What makes a better nanobody against a glutaredoxin family protein

This site asks a binder to handle two kinds of chemistry at once. A nonpolar patch of leucine, tyrosine and phenylalanine lies beside a region carrying both positive and negative charges, so a side chain that suits one neighbor can be awkward for the next. The target is a glutaredoxin family protein from sulfur-oxidizing symbionts.

Target sequence: MVRLEFYYREGCHLCESMWHELGDYRSRNNLEFSCIDISRDESLETRYGDMVPVLAHGERVIGNYFLDPELLDAFLVNPD

Starting nanobody: EVQLVESGGGLVQAGGSLRLSCVASGITIPNKEIAWYRQPPGNERDWVATIARERSAYADSVKGRFTVSRDNAKNTLYLQMNSLEPEDTATYYCWDNRRKIWGQGTLVTVSS

A model of the two together, with the target as the first chain:
Amino acid sequence: MVRLEFYYREGCHLCESMWHELGDYRSRNNLEFSCIDISRDESLETRYGDMVPVLAHGERVIGNYFLDPELLDAFLVNPD
Amino acid sequence: EVQLVESGGGLVQAGGSLRLSCVASGITIPNKEIAWYRQPPGNERDWVATIARERSAYADSVKGRFTVSRDNAKNTLYLQMNSLEPEDTATYYCWDNRRKIWGQGTLVTVSS
């Protein structure tokens, strides 16, 4: 089970677009997504406020703003 | 004080072109997410385009006709609008989602 964090803010159209484009990945049995609204956490706003949407695994940012399926696929080959 | 100020709107014939500007003050816009929205008369605001870093995204209704860009030296976001249609008539706004700041808008009227 690989756990990914999706950091977003309400009203962010790039966030909505990335979440929609993650559709095929979201249906996979080996992936779990946590959706986190950064506006509810001052430290997350400091860290990611100018970067959302952010797709991450722990401290590792996989990508931001736009989904890059090649980068995500490469990460999923060796997530550790 | 953070401000976004739009300009460049006006009356244009269908098929024509117009370039809108959004000048930011109190924040820097290089690499940041900034968007264009529009509000047709009597309707809600609709998303038009977003630029973030070196990439951009567009609403289906404007793809291929509108291009968003920025000039970092002038702290300015642009919207180049080509092949304009009467349905593009609206007040156009800049939007900074992180700070929840709208510009005052610039009116674009497209006549047939």
């Amino acid at each position: 089970m690989v756990r990914l964090e999706f950091y977003y803010r309400e009203g962010c159209h790039l966030c909505e677009s990335m979440w929609h484009e993650l559709g095929d990945y979201r249906s996979r049995n080996n992936l779990e997504f946590s959706c986190i609204d950064i506006s509810r956490d001052e430290s997350l706003e400091t860290r990611y406020g100018d970067m959302v949407p952010v797709l991450a695994h722990g401290e590792r940012v996989i990508g931001n703003y736009f989904l890059d399926p090649e980068l995500l696929d490469a990460f999923l080959v060796n997530p550790d | 004080e953070v401000q976004l100020v739009e300009s460049g709107g006006g009356l244009v014939q269908a098929g024509g072109s117009l370039r809108l500007s959004c000048v930011a003050s109190g924040i820097t816009i290089p690499n940041k997410e900034i968007a264009w929205y529009r509000q047709p008369p009597g309707n809600e605001r609709d998303w038009v385009a977003t630029i973030a870093r070196e990439r951009s995204a567009y609403a289906d209704s404007v793809k291929g006709r509108f291009t968003v860009s920025r000039d970092n030296a002038k702290n300015t976001l642009y919207l180049q609008m080509n092949s304009l249609e009467p349905e593009d008539t609206a007040t156009y706004y800049c939007w900074d989602n992180r700070r929840k700041i709208w510009g005052q808008g610039t009116l674009v009227t497209v006549s047939s």

All structures and binding effects here are predictions from computer-modelled interfaces, with nothing measured. Numbering runs sequentially along each chain rather than following an antibody scheme. Mutations are always in the binder, and each mutant is compared with the baseline, meaning the best design so far.

1. Introducing arginine 53 to phenylalanine and arginine 55 to lysine, both in CDR2, lowers predicted affinity. In the baseline, Arg53 hydrogen-bonds to target Asn64 and lies against Tyr65, while Arg55 rests on target Phe66. Phenylalanine cannot make that hydrogen bond, but the mutant has no reliable docked position, so neither mutation can be singled out.

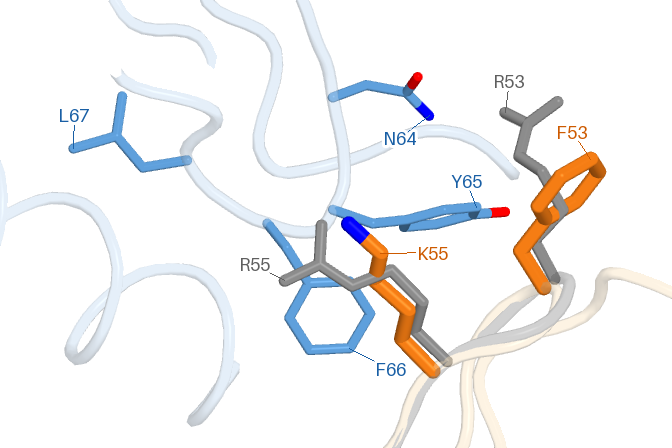
Arginine 53 to phenylalanine and arginine 55 to lysine near target Asn64, Tyr65 and Phe66, with old side chains gray, new ones orange and target residues blue. Each close-up shows one of several predicted models, with close polar atoms joined by dashes; the text counts only contacts that most of the models share.

2. In this binder, arginine 53 to glycine with arginine 98 to glycine reduces predicted binding. Arg98, in CDR3, forms salt bridges with target Glu45 and Asp50, though it also sits near the positive Arg9. The model cannot place this mutant confidently, perhaps because two loops lose polar anchors at once.

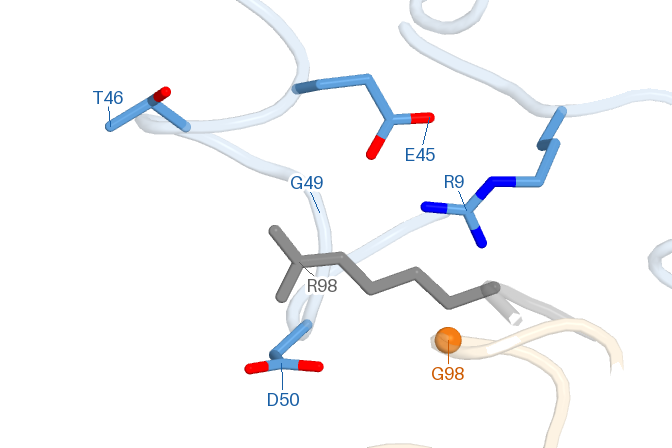
Arginine 98 to glycine, laid onto the earlier design's pose, near target Arg9, Glu45 and Asp50.

3. The computed effect of alanine 52 to methionine with serine 56 to phenylalanine is strongly detrimental. In CDR2, Ala52 nestles against target Tyr65 and Phe66, and Ser56 only grazes Phe66. No dependable complex emerges; two larger side chains may crowd those rings.

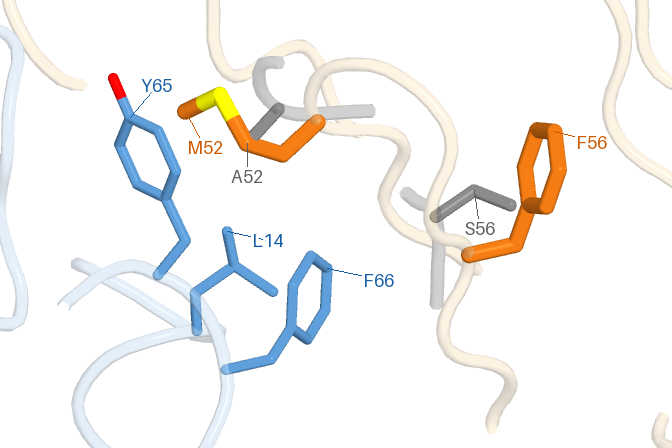
Alanine 52 to methionine and serine 56 to phenylalanine near target Leu14, Tyr65 and Phe66.

4. Lysine 32 to arginine with arginine 55 to leucine is predicted to be a large step backward. Lys32, in CDR1, pairs with target Asp50, and Arg55 covers target Phe66. Arginine keeps the charge and leucine could suit a ring, so simple chemistry does not explain the loss, and the docking is too uncertain to help.

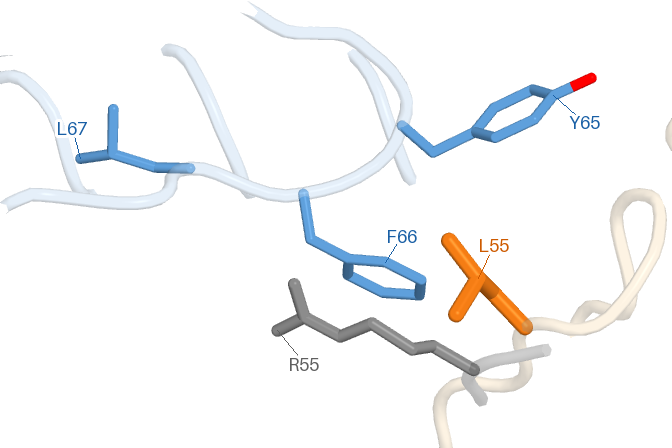
Arginine 55 to leucine near target Tyr65, Phe66 and Leu67.

5. The mutant with asparagine 31 to glycine and arginine 53 to glycine shows improved modelled binding. Asn31, in CDR1, gives up a backbone hydrogen bond to target Tyr65, and position 53 loses its bond to Asn64. Both glycines merely brush Tyr65, and the salt bridge from binder Lys32 to target Asp50 also goes. The contacts do not explain the gain, though smaller, more flexible residues may let the loops settle around the tyrosine. Both mutations enter the baseline.

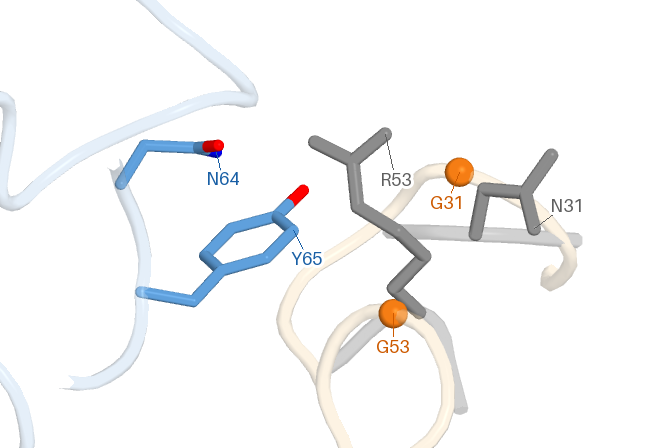
Asparagine 31 to glycine and arginine 53 to glycine near target Asn64 and Tyr65.

6. Arginine 98 to glycine with lysine 100 to arginine, both in CDR3, is a predicted gain for binding. Gly98 sheds two salt bridges, along with the like-charge approach to target Arg9. Arg100 trades lysine's hydrogen bond to the target Glu10 backbone for a salt bridge with Glu45, and itself lies against Arg9. Binder Asn97 gains a backbone hydrogen bond to Arg9 and loses its bond to Gly11. Gly98 was also in the weaker mutant 2, so its value seems to depend on context, possibly on Arg100 taking over Glu45. Both mutations are kept.

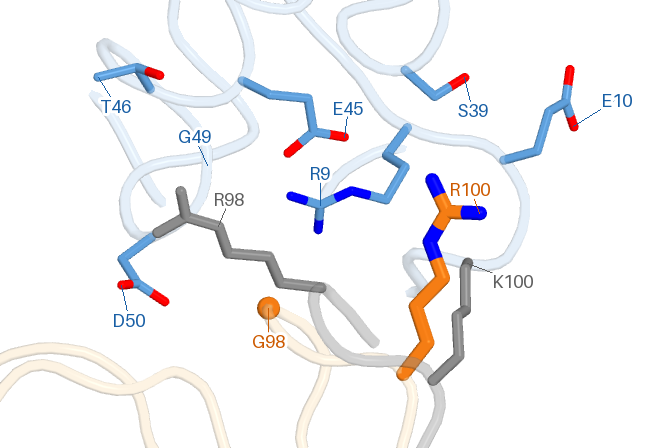
Arginine 98 to glycine and lysine 100 to arginine near target Arg9, Glu10, Glu45 and Asp50.

7. Introducing glutamate 33 to serine and tryptophan 95 to methionine sharply lowers expected affinity. Glu33, in CDR1, leans on target Leu14, while Trp95, in CDR3, just reaches target Gly11. The mutant has no convincing pose. Serine may be too short, or the tryptophan may support the binder's own structure.

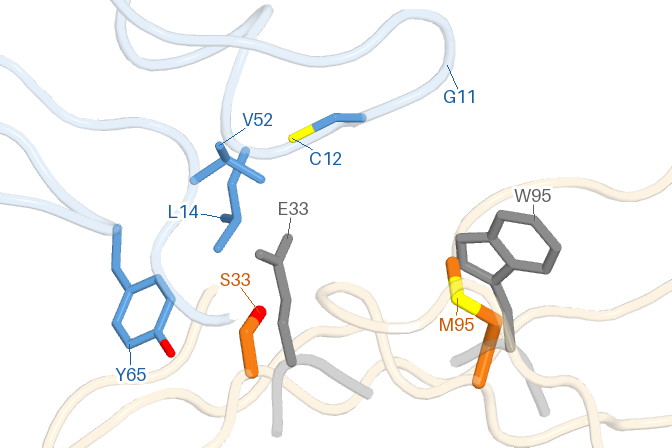
Glutamate 33 to serine and tryptophan 95 to methionine near target Gly11, Leu14 and Tyr65.

8. Glycine 53 to methionine, on its own, greatly reduces predicted binding. Gly53 skims target Tyr65, and with methionine there the binder no longer docks reliably. Although methionine often suits aromatic neighbors, this CDR2 position seems to favor glycine's small size or backbone freedom.

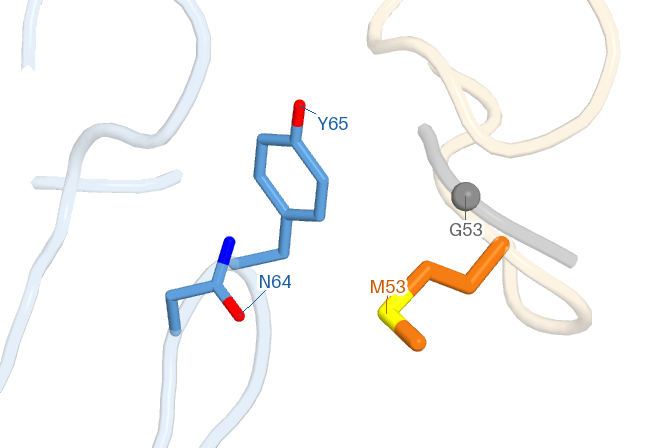
Glycine 53 to methionine near target Asn64 and Tyr65.

9. The modelled effect of glycine 31 to arginine with glycine 53 to alanine is very unfavorable. Arg31 makes only glancing contact with target Tyr65, Ala53 now presses against that ring, and binder Lys32 regains its salt bridge with target Asp50. These added contacts do not account for the loss, which fits a preference for glycine at one or both positions.

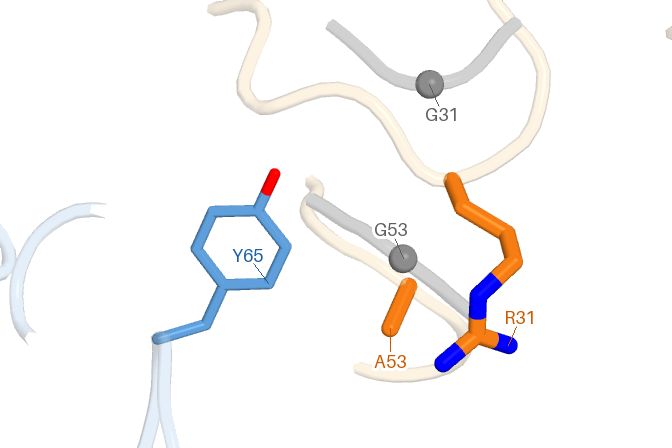
Glycine 31 to arginine and glycine 53 to alanine near target Tyr65.

10. Serine 56 to alanine with asparagine 97 to leucine is computed to fall far below the baseline. Ser56 hardly meets target Phe66, whereas Asn97 has a backbone hydrogen bond to target Arg9 and sits against Cys12. With no trustworthy pose, the more engaged Asn97 is the likelier cause, but that is only an inference.

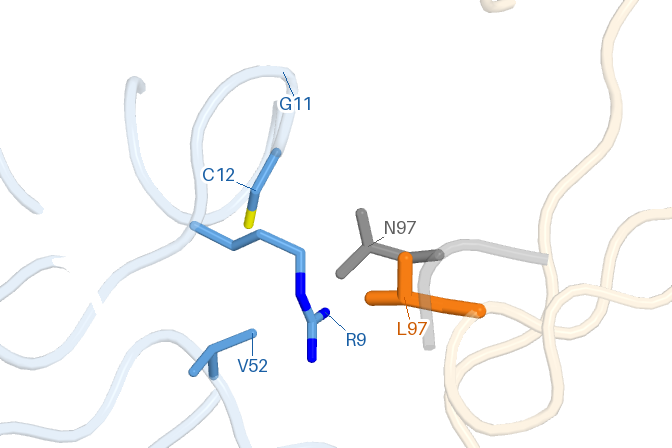
Asparagine 97 to leucine near target Arg9, Gly11, Cys12 and Val52.

11. The serine 56 to valine mutant shows better predicted binding. Serine's faint contact with target Phe66 disappears, and valine makes no lasting contact of its own. The benefit may be indirect, with the branched side chain steadying CDR2. Val56 joins the baseline.

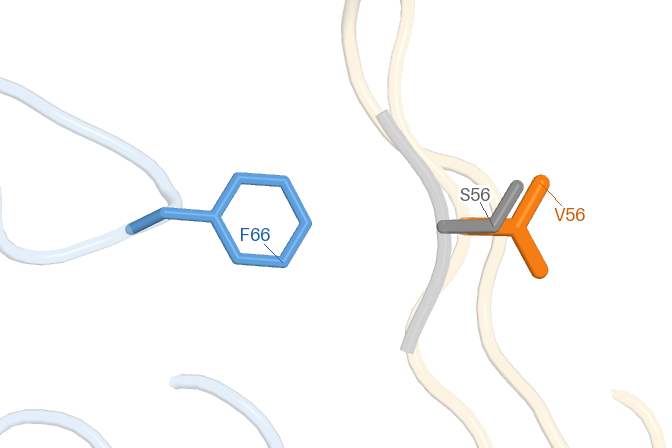
Serine 56 to valine near target Phe66.

12. Glutamate 33 to tyrosine is a predicted loss for binding. Glu33 lies against target Leu14 and Tyr65. Tyrosine keeps both contacts, reaches Cys12, and hydrogen-bonds to the backbone of His13 and Leu14. The richer contacts do not explain the result; the ring's bulk or the missing charge may cost more than they supply.

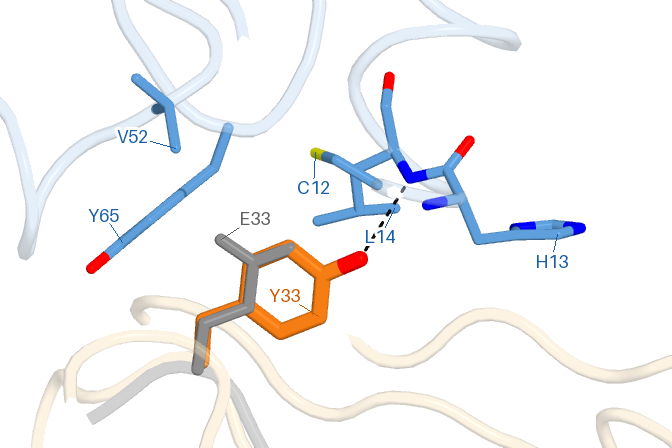
Glutamate 33 to tyrosine near target Cys12, His13, Leu14 and Tyr65.

13. Introducing glutamate 33 to tyrosine with asparagine 97 to aspartate lowers predicted affinity a great deal. Tyr33 alone gives a milder loss and still docks, whereas this pair has no secure pose. That points to Asp97, at least in this combination. A negative charge might seem to suit target Arg9, but could be costly if partly buried.

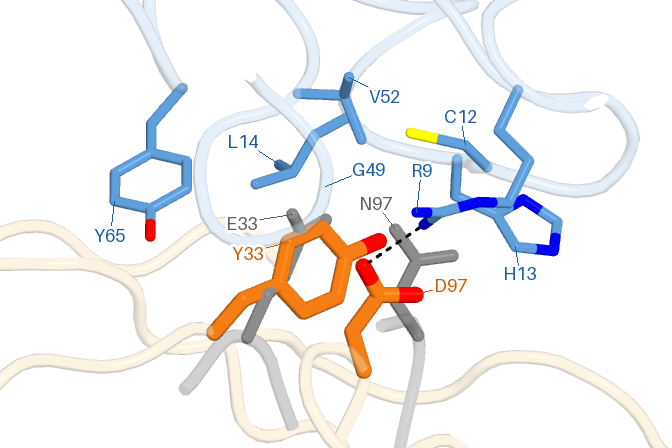
Glutamate 33 to tyrosine and asparagine 97 to aspartate near target Arg9, Cys12, Leu14 and Tyr65.

14. In this binder, threonine 50 to isoleucine severely reduces modelled binding. Thr50, in CDR2, rests on target Leu14, which looks like a natural partner for isoleucine. Yet the model finds no firm placement, suggesting that the space is tight or that the hydroxyl matters.

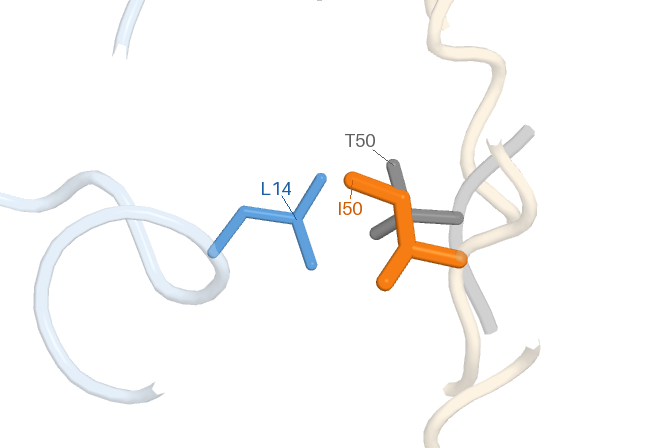
Threonine 50 to isoleucine near target Leu14.

15. The predicted effect of arginine 100 to tyrosine is strongly detrimental. In the present baseline, Arg100 lies against target Arg9 despite their like charges. Tyrosine keeps that contact, removes the repulsion and adds a hydrogen bond, so the local contacts do not explain the drop. Positive charge may help through attraction to nearby acids such as target Glu45.

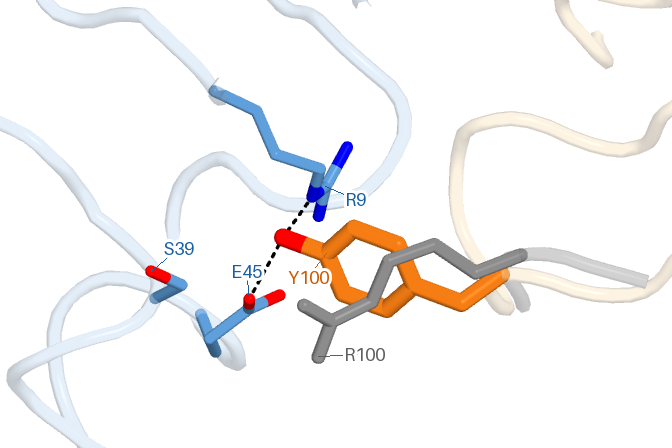
Arginine 100 to tyrosine near target Arg9, Ser39 and Glu45.

16. Proline 30 to serine with glutamate 33 to tyrosine is a computed step back from the baseline. Position 30, in CDR1, has no consistent target contact with either residue. Tyr33 repeats its contacts from mutant 12, and binder Lys32 recovers its salt bridge with target Asp50. Ser30 does not rescue the tyrosine.

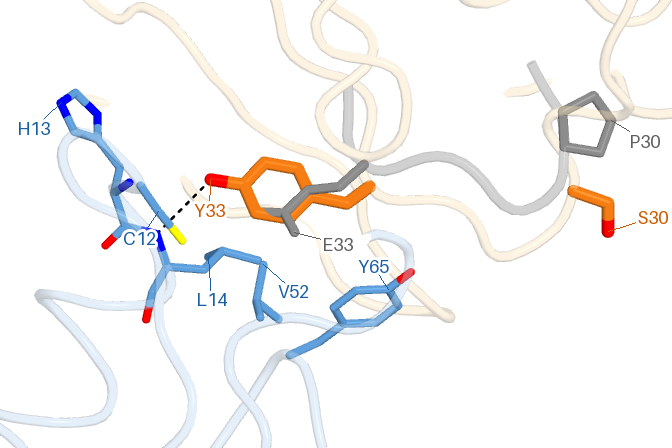
Proline 30 to serine and glutamate 33 to tyrosine near target Cys12, His13, Leu14 and Tyr65.

17. The mutant with glutamate 33 to methionine and glycine 98 to aspartate shows much weaker predicted binding. Met33 removes the charge beside target Leu14 and Tyr65, while Asp98 adds one where glycine lightly touched target Arg9, Gly49 and Asp50. Repulsion from Asp50 is plausible, but the pose is unresolved and either mutation could be responsible.

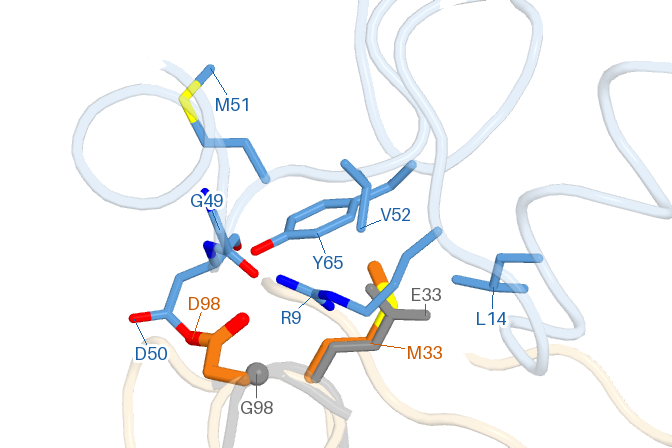
Glutamate 33 to methionine and glycine 98 to aspartate, laid onto the earlier design's pose, near target Arg9, Leu14, Asp50 and Tyr65.

18. Threonine 50 to isoleucine with asparagine 97 to aspartate is a large predicted loss. These positions normally meet target Leu14 and Arg9, respectively, and the mutant does not dock with confidence. Ile50 alone is already very costly, so this shows only that Asp97 does not compensate.

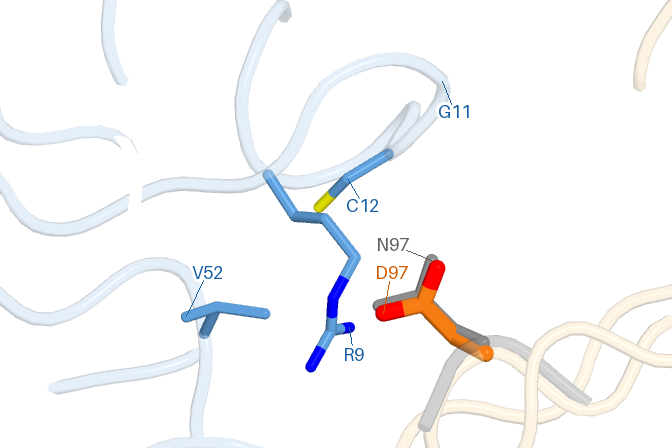
Asparagine 97 to aspartate, laid onto the earlier design's pose, near target Arg9, Gly11 and Cys12.

The best design overall is mutant 11, carrying Gly31, Gly53, Val56, Gly98 and Arg100. It is predicted to bind far better than the start, with moderate confidence in its interface.

Final sequence: EVQLVESGGGLVQAGGSLRLSCVASGITIPGKEIAWYRQPPGNERDWVATIAGERVAYADSVKGRFTVSRDNAKNTLYLQMNSLEPEDTATYYCWDNGRRIWGQGTLVTVSS

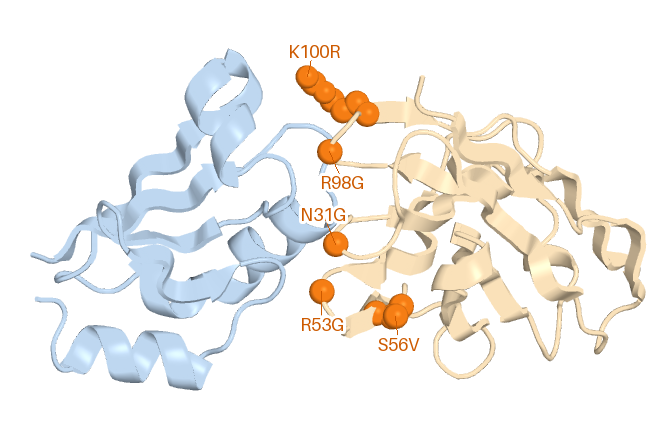
The whole final complex, with the target pale blue, the binder pale orange and side chains that differ from the start as orange spheres.

On the nonpolar side, the predictions favor keeping binder Glu33 and Thr50 against target Leu14, Ala52 against Tyr65 and Phe66, Arg55 on Phe66, and framework Trp47 on His13. They prefer glycine at binder positions 31 and 53 beside Tyr65, and valine at 56, outside the direct contacts. On the charged side, they favor neutral Asn97 with its backbone bond to target Arg9, and Gly98 paired with Arg100. Binder Lys32 and Arg99 meet target Asp50, the latter through a salt bridge, although binder Asp96 also sits near that acid.

The predictions argue against enlarging positions 50 and 53 or putting tyrosine at 33 or 100. With less certainty, since the mutations came in pairs, they also disfavor bulk at 52 and acidic residues at 97 or 98. In these models, the target appears to reward compact loops that fit its surface more than added contacts.